# Mutating a minibinder against an ArsR/SmtB transcription factor

The target was a metalloregulator ArsR/SmtB family transcription factor from Spirochaetota.

Target sequence: MDFETEDECKILIIHEDRVIKARRDMPDEKLLQKAGDFFKALSDPARIKIVNALSSTEMCVCDLTAVLNMNQPAVSQHLRTLKQAGIVTFRKDGKVVYYSLHDEETKSIHEKVMRHINAEKE

Starting binder: PPTFKNAQELSDHLEEKMEEFEEEVMARENDDAGDSVYYEELMEILDDEVEEDPHAKELMSMLVEDPEFVRLVQRFMARLRRERERKRQ

A model of the two together, with the target as the first chain:
């Protein structure tokens, strides 16, 4: 009985060259954590609604409340989550605070996700 | 041990923070910010109270869906607006 052959079969179930490459190419933990936080922020249908509304134009909390028919403090909580994840930003014009998507890349990601999911309906 | 035993205890604490915020706003001079700005300042203050405590954050997530808390915030903002308008008179 080839004892080393059985040990190598357990070790060879782990394809070592593939494992080494995957480890080498692995982003650092800070980037992985940021990526996880980004997807977690988008894993809620209410937050997807907010992102969708903001993809067309900037809006204040009152506008979002009316569009989404949600409790205003709940909208605020969602906006804080999205802001902490770098998905939305805001500006003040002296009288009003307006929210918008952080950048064009964020908008493009949202559009690609929605386009992908909608294509599955075919 | 958790800082707040339940959602009502957190709500009572947040109401105290709203009153403190009102006093601070009413002490400001030459402030012509709109309700949107004050609302955002208020919510930032309230969120900061729970930021470091996951249990308190969970209670906050329950409160923002509680009709009584939603009405509390609405009544506070309406009162703040009326008092600011009187001050301008």
């Amino acid at each position: 009985m080839d004892f080393e052959t059985e040990d190598e079969c357990k070790i060879l179930i782990i394809h070592e060259d593939r494992v080494i490459k995957a480890r080498r190419d692995m982003p650092d933990e800070k980037l992985l954590q940021k990526a996880g936080d980004f997807f977690k922020a988008l894993s809620d249908p209410a937050r997807i609604k907010i992102v969708n509304a903001l993809s067309s134009t900037e809006m204040c909390v009152c506008d979002l409340t009316a569009v989404l028919n949600m409790n205003q403090p709940a909208v605020s909580q969602h906006l804080r989550t999205l802001k902490q994840a770098g998905i939305v930003t805001f500006r003040k014009d002296g009288k009003v605070v307006y929210y918008s998507l952080h950048d064009e890349e964020t908008k493009s990601i949202h559009e690609k996700v929605m386009r992908h999911i909608n294509a599955e309906k075919e | 041990p958790p800082t707040f035993k339940n959602a009502q205890e957190l709500s009572d604490h947040l109401e105290e923070k709203m009153e403190e915020f009102e006093e601070e706003v009413m002490a400001r001079e030459n402030d012509d910010a709109g309700d949107s700005v004050y609302y955002e300042e208020l919510m930032e203050i309230l969120d900061d109270e729970v930021e470091e405590d996951p249990h308190a954050k969970e209670l906050m997530s329950m409160l923002v869906e509680d009709p009584e808390f939603v009405r509390l915030v609405q009544r506070f903002m309406a009162r703040l607006r009326r008092e600011r308008e009187r001050k301008r008179q």

All structures and binding outcomes here were computed rather than measured.

## 1. Met60→Thr

Binder Met60, in helix 3, only grazed target Gln77. With threonine there, predicted affinity fell sharply. No reliable bound structure emerged, and so faint a contact hardly explained the loss; methionine may have supported the binder's own fold.

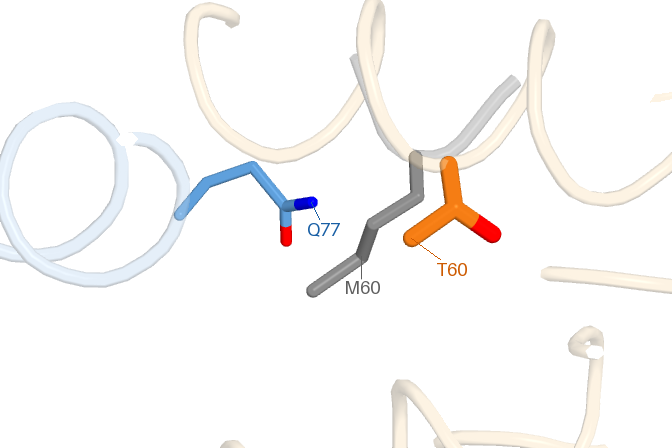
Met60→Thr near target Gln77, with the old side chain gray, the new one orange and the target residue blue. Each close-up shows one of several predicted models, with close polar atoms joined by dashes; only those that persist from model to model count as bonds in the text.

## 2. Val37→Gln

In helix 2, binder Val37 rested against target Lys95 and Val97. The glutamine candidate was a poorer predicted binder. Its placement was uncertain, but a longer, polar side chain plausibly fitted this patch less well.

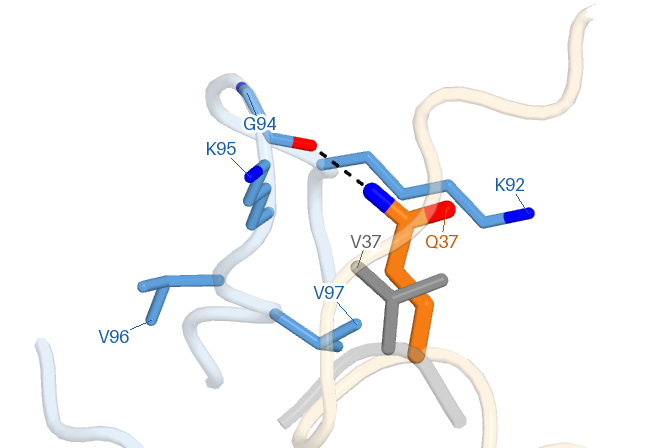
Val37→Gln beside target Lys95, Val96 and Val97.

## 3. Glu41→Asp, Glu44→Arg and Val64→Ile

Binder Glu41 brushed target Lys92, Glu44 formed salt bridges with target Arg80 and Lys83, and Val64 sat against target Pro73, Ala74 and Gln77. Together, the mutations were predicted to be very harmful. No dependable complex was obtained. Repulsion between the new arginine and the target's positive charges was a likely, though not isolated, cause.

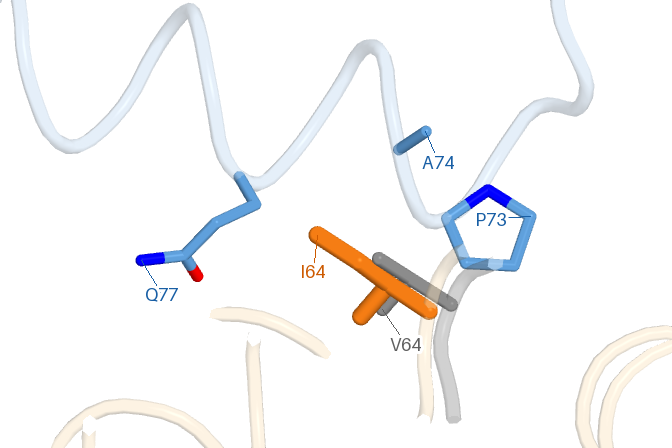
Val64→Ile with target Pro73, Ala74 and Gln77.

## 4. Tyr39→Phe, Val64→Ile and Val73→Lys

Binder Tyr39 lay against target Gln72 and Ser76, hydrogen-bonding to Ser76 and the Gln72 backbone. Val64 covered the patch around target Pro73, while binder Val73, in helix 4, had no lasting contact. Predicted affinity dropped steeply, and the binding mode was unresolved. Losing the tyrosine hydroxyl may have mattered, although Ile64, shared with the previous candidate, was also suspect.

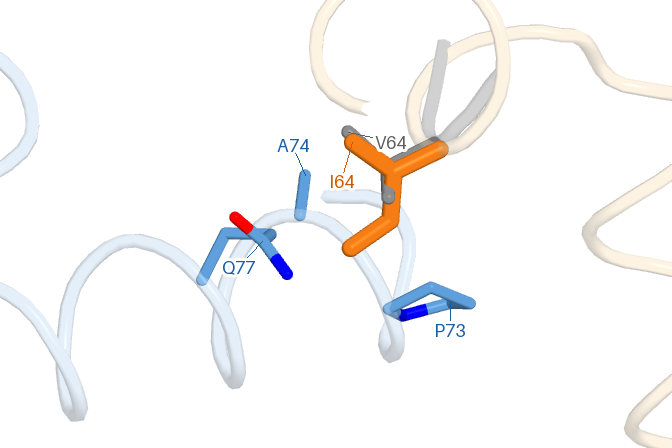
Val64→Ile, overlaid on the earlier design's pose, near target Pro73, Ala74 and Gln77.

## 5. Ser36→Asn

Binder Ser36, in helix 2, touched target Val96 and hydrogen-bonded to the backbone of target Val97. The modelled interface improved with asparagine, and this candidate became the working design. Asn36 made the same contacts, so they did not explain the gain.

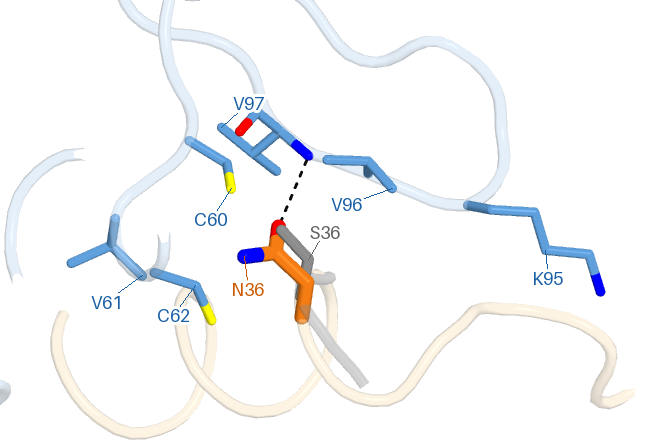
Ser36→Asn beside target Cys60, Val96 and Val97.

## 6. Ala7→Glu, Leu42→Gly and Asp47→Phe

Binder Ala7 in helix 1 and Leu42 in helix 2 had no persistent target contacts. Asp47, also in helix 2, hydrogen-bonded to target Gln77 and leaned on target Arg80. Predicted affinity rose greatly, and all three mutations were carried forward.

Phe47 packed against target Ser76, Gln77 and Arg80, while Glu7 and Gly42 stayed off the interface. Target Gln77 gained a hydrogen bond from binder Ser61 and lost contact with binder Val64. An aromatic ring covering the target helix offered a plausible explanation, but no mutation was tested alone.

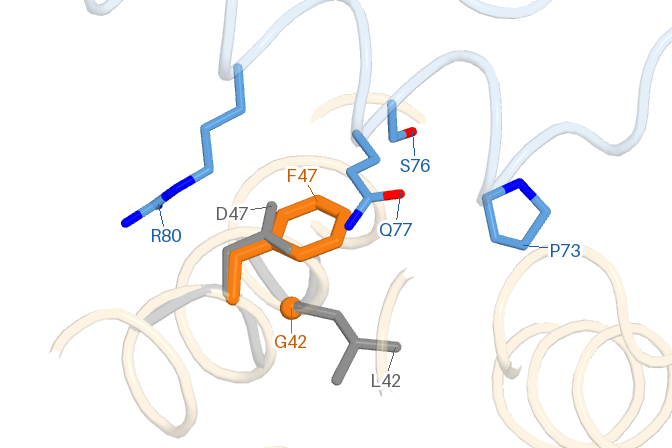
Asp47→Phe and Leu42→Gly with target Pro73, Ser76, Gln77 and Arg80.

## 7. Phe47→Tyr

This mutation added a hydroxyl to the binder ring lying across target Ser76, Gln77 and Arg80. The result was a much poorer predicted binder. Tyr47 kept that packing and even added hydrogen bonding to the target backbone at Pro73 and Gln77. Stripping water from the hydroxyl may have cost more than the bonding returned.

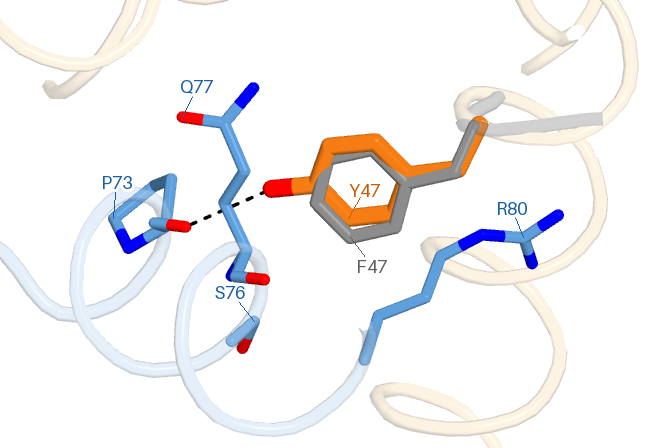
Phe47→Tyr against target Pro73, Ser76, Gln77 and Arg80.

## 8. Ala33→Met, Glu44→Gln and Val64→Tyr

Ala33, in a binder loop, skimmed target Gly94; Glu44 paired with target Arg80 and Lys83; and Val64 met target Pro73 and Ala74. The modelled interface deteriorated markedly.

Met33 reached target Lys92, Gln44 kept only a hydrogen bond to Arg80, and Tyr64 added contacts with target Asn71 and Gln77. Binder Asp32 gained a salt bridge to target Lys95, but binder Ser61 and Glu65 lost their hydrogen bonds to Gln77 and Asn71, respectively. The missing charge and crowding by tyrosine could each have contributed.

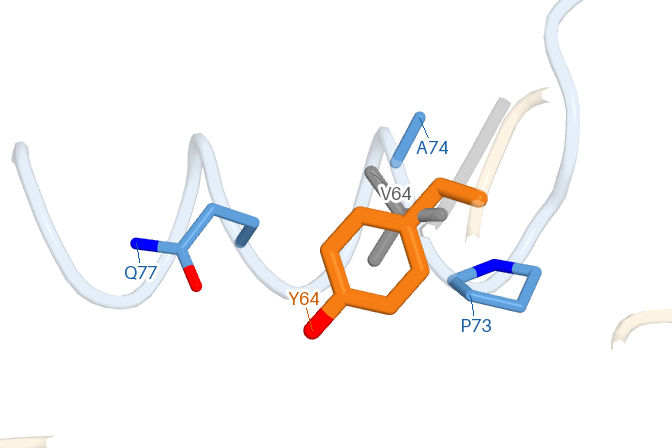
Val64→Tyr beside target Pro73, Ala74 and Gln77.

## 9. Glu51→Leu

From helix 2, binder Glu51 formed a salt bridge with target Arg80 and a hydrogen bond with target Gln84. Leucine lowered predicted affinity. It scarcely reached either partner, suggesting that this site needed a polar, preferably acidic, group.

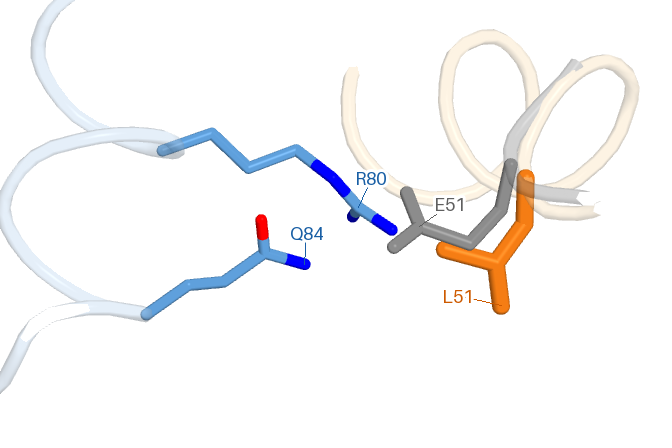
Glu51→Leu near target Arg80 and Gln84.

## 10. Glu40→Ala, Glu44→Lys and Glu51→Asp

Binder Glu40, in helix 2, lay against target strand residues Val97 and Tyr99 and hydrogen-bonded to the latter. Glu44 engaged target Arg80 and Lys83, and Glu51 target Arg80 and Gln84. This combination was predicted to be strongly harmful.

Ala40 lost Tyr99 and Lys44 lost the salt bridges, whereas Asp51 preserved its contacts. The first two mutations were therefore the likelier causes.

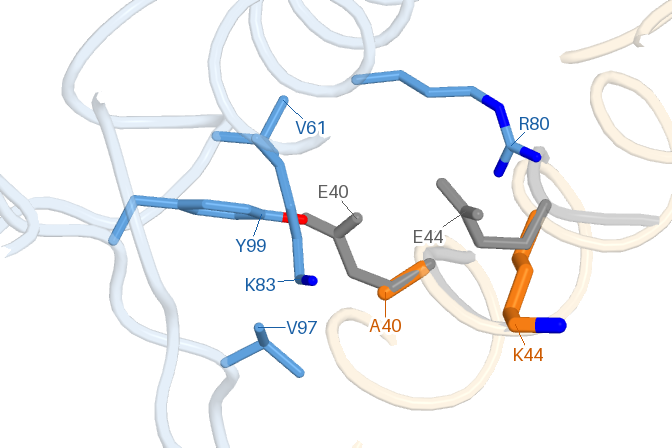
Glu40→Ala and Glu44→Lys with target Arg80, Lys83, Val97 and Tyr99.

## 11. Asn36→Glu, Met43→Ile and Ser61→Ala

Binder Asn36 contacted target Val96 and the Val97 backbone, Met43 rested on target Pro73 and Ser76, and Ser61 hydrogen-bonded to target Gln77. Predicted affinity fell.

Glu36 shifted to target Cys60 and Cys62, Ile43 retained only Ser76, and Ala61 lacked the hydroxyl for bonding to Gln77. Binder Tyr39 and Glu65 also let go of target Val61 and Asn71, respectively. Several losses may have added up.

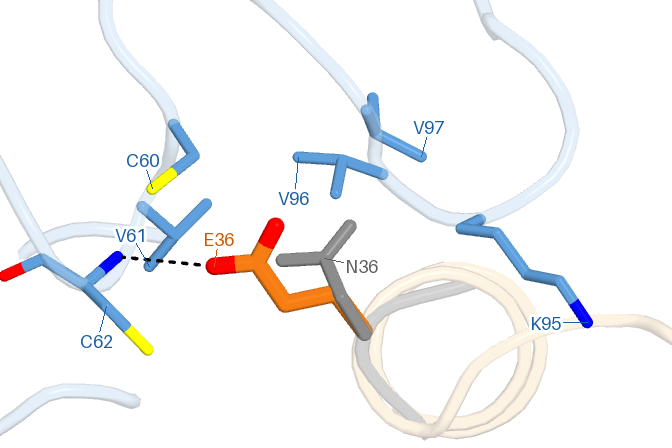
Asn36→Glu among target Cys60, Cys62, Val96 and Val97.

## 12. Asn36→Ser

Binder Asn36, against target Val96 and the Val97 backbone, was returned to serine. The reversal was predicted to be harmless, and the working design kept asparagine. Serine made the same contacts, though binder Val37 slipped off Val96. Asparagine's earlier advantage may have depended on the surrounding sequence.

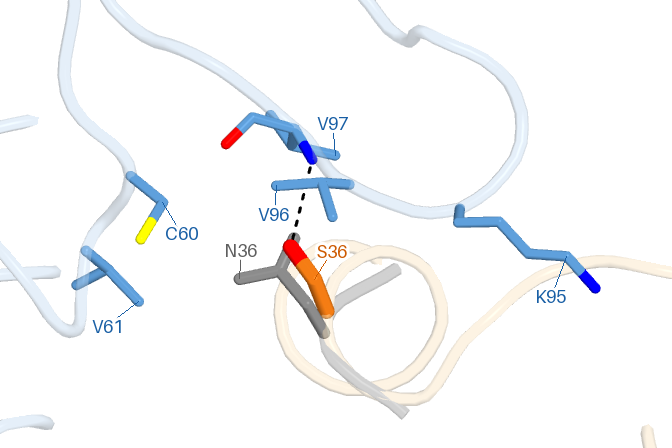
Asn36→Ser beside target Lys95, Val96 and Val97.

## 13. Glu40→Arg

Arginine replaced the binder glutamate that touched target Val97 and hydrogen-bonded to target Tyr99. Predicted affinity plunged, leaving no trustworthy bound arrangement. Arginine probably could not replace glutamate as a hydrogen-bond acceptor, and nearby basic target residues may have repelled it.

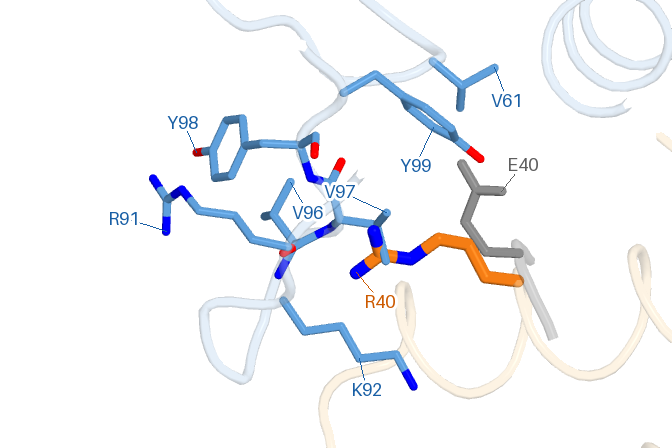
Glu40→Arg, overlaid on the earlier design's pose, near target Arg91, Lys92, Val97 and Tyr99.

## 14. Glu41→Asp

Binder Glu41, in helix 2, made only glancing contact with target Lys92. Shortening it left predicted affinity essentially unchanged, and the mutation was not kept. Asp41 formed a salt bridge with Lys92, as did binder Asp32 with target Lys95. Such pairs may be worth little when exposed to water.

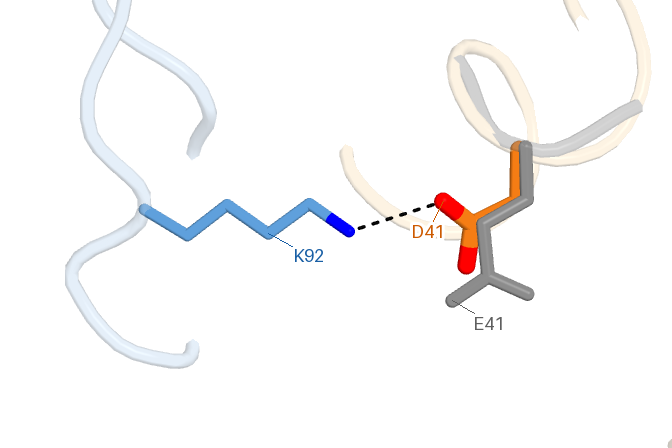
Glu41→Asp next to target Lys92.

## 15. Val70→Phe

In helix 4, binder Val70 nestled against target Asn71 and Pro73. With phenylalanine, the modelled interface deteriorated severely. The ring met target Gln72 and Pro73, while binder Asp32, Tyr39 and Glu65 lost contacts with target Lys95, Val61 and Asn71, respectively. These scattered losses suggested that the added bulk had shifted the binder.

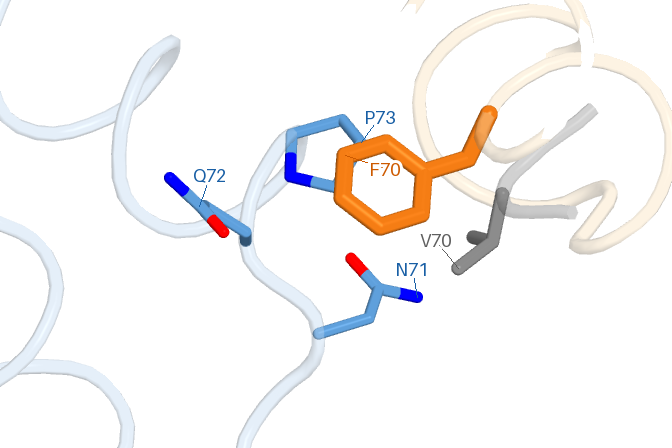
Val70→Phe with target Asn71, Gln72 and Pro73.

## 16. Glu40→Lys, Phe47→Ile and Ser61→Thr

Binder Glu40 and Ser61 hydrogen-bonded to target Tyr99 and Gln77, respectively, and Phe47 covered target Ser76, Gln77 and Arg80. The candidate was a far poorer predicted binder and could not be placed reliably. Its charge reversal echoed Glu40→Arg, although removing the ring or branching the serine could also have hurt.

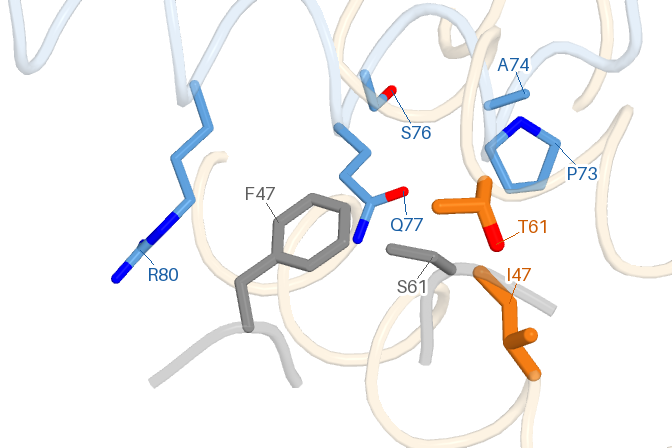
Phe47→Ile and Ser61→Thr, overlaid on the earlier design's pose, near target Ser76, Gln77 and Arg80.

## 17. Met60→Asn, Ser61→Tyr and Val64→Phe

Along binder helix 3, Met60 grazed target Gln77, Ser61 hydrogen-bonded to it, and Val64 touched target Pro73 and Ala74. A large fall in predicted affinity followed. Asn60 and Tyr61 merely brushed Gln77, Phe64 kept only Pro73, and binder Glu65 lost its bond to target Asn71. This face perhaps lacked room for aromatic rings, though replacing Met60 had already been costly alone.

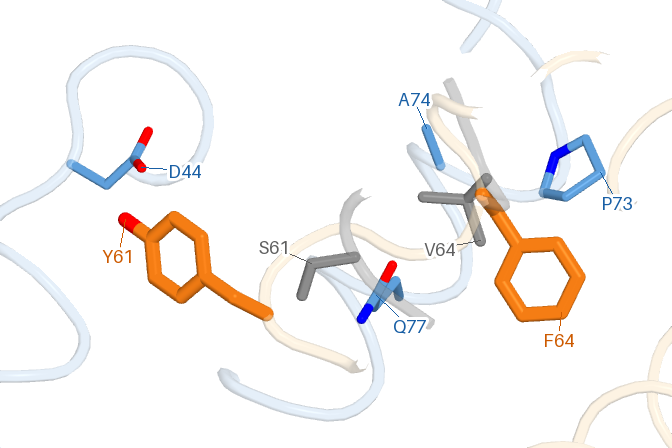
Val64→Phe and Ser61→Tyr near target Pro73, Ala74 and Gln77.

## 18. Glu44→Ala, Glu65→Phe and Val73→Ser

Binder Glu44 paired with target Arg80 and Lys83, Glu65 in helix 3 hydrogen-bonded to target Asn71, and Val73 lightly touched target Pro73. The mutations were predicted to be harmful. Ala44 hardly reached Arg80, Phe65 settled on target Ala74, and Ser73 remained marginal. Binder Ser61 also lost its bond to target Gln77. The new packing apparently did not repay the lost polar contacts.

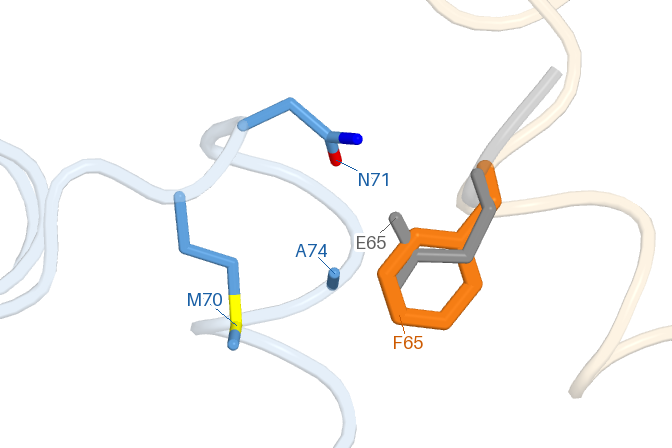
Glu65→Phe beside target Met70, Asn71 and Ala74.

## The final design and what the target wants

Candidate 6 was the best overall, a far better predicted binder than the start, with a confidently modelled interface. It carried Ala7→Glu, Ser36→Asn, Leu42→Gly and Asp47→Phe.

Final binder: PPTFKNEQELSDHLEEKMEEFEEEVMARENDDAGDNVYYEEGMEILFDEVEEDPHAKELMSMLVEDPEFVRLVQRFMARLRRERERKRQ

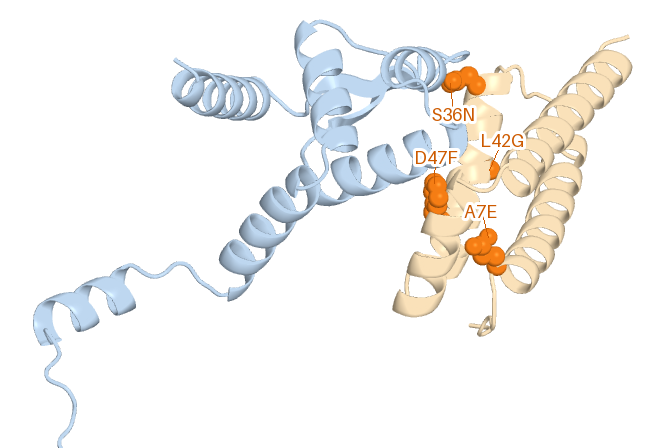
The final complex, with the target pale blue, the binder pale orange and side chains that differ from the start as orange spheres.

The predictions favored a binder whose helix 2 combined acidic residues with close-fitting rings. Glu40 faced target Tyr99, while Glu44, Asp48 and Glu51 surrounded target Arg80. Phe47 covered the target helix and was strongly preferred to tyrosine. Asparagine or serine at binder position 36 bonded to the target strand, and valine suited position 37 better than glutamine. Binder Tyr39 and Met43 packed around target Ser76.

On binder helices 3 and 4, the models favored keeping Met60, compact valines at 64 and 70 beside target Pro73, and hydrogen-bonding Ser61 and Glu65. The evidence for binder positions 39, 43, 44, 61, 64 and 65 came only from combined mutations, and Asp48 was never varied.

The predictions argued against positive charge at binder positions 40 and 44, leucine at 51, and bulky rings at 61, 64 and 70. An extra hydrogen bond or salt bridge was not in itself enough to raise predicted affinity.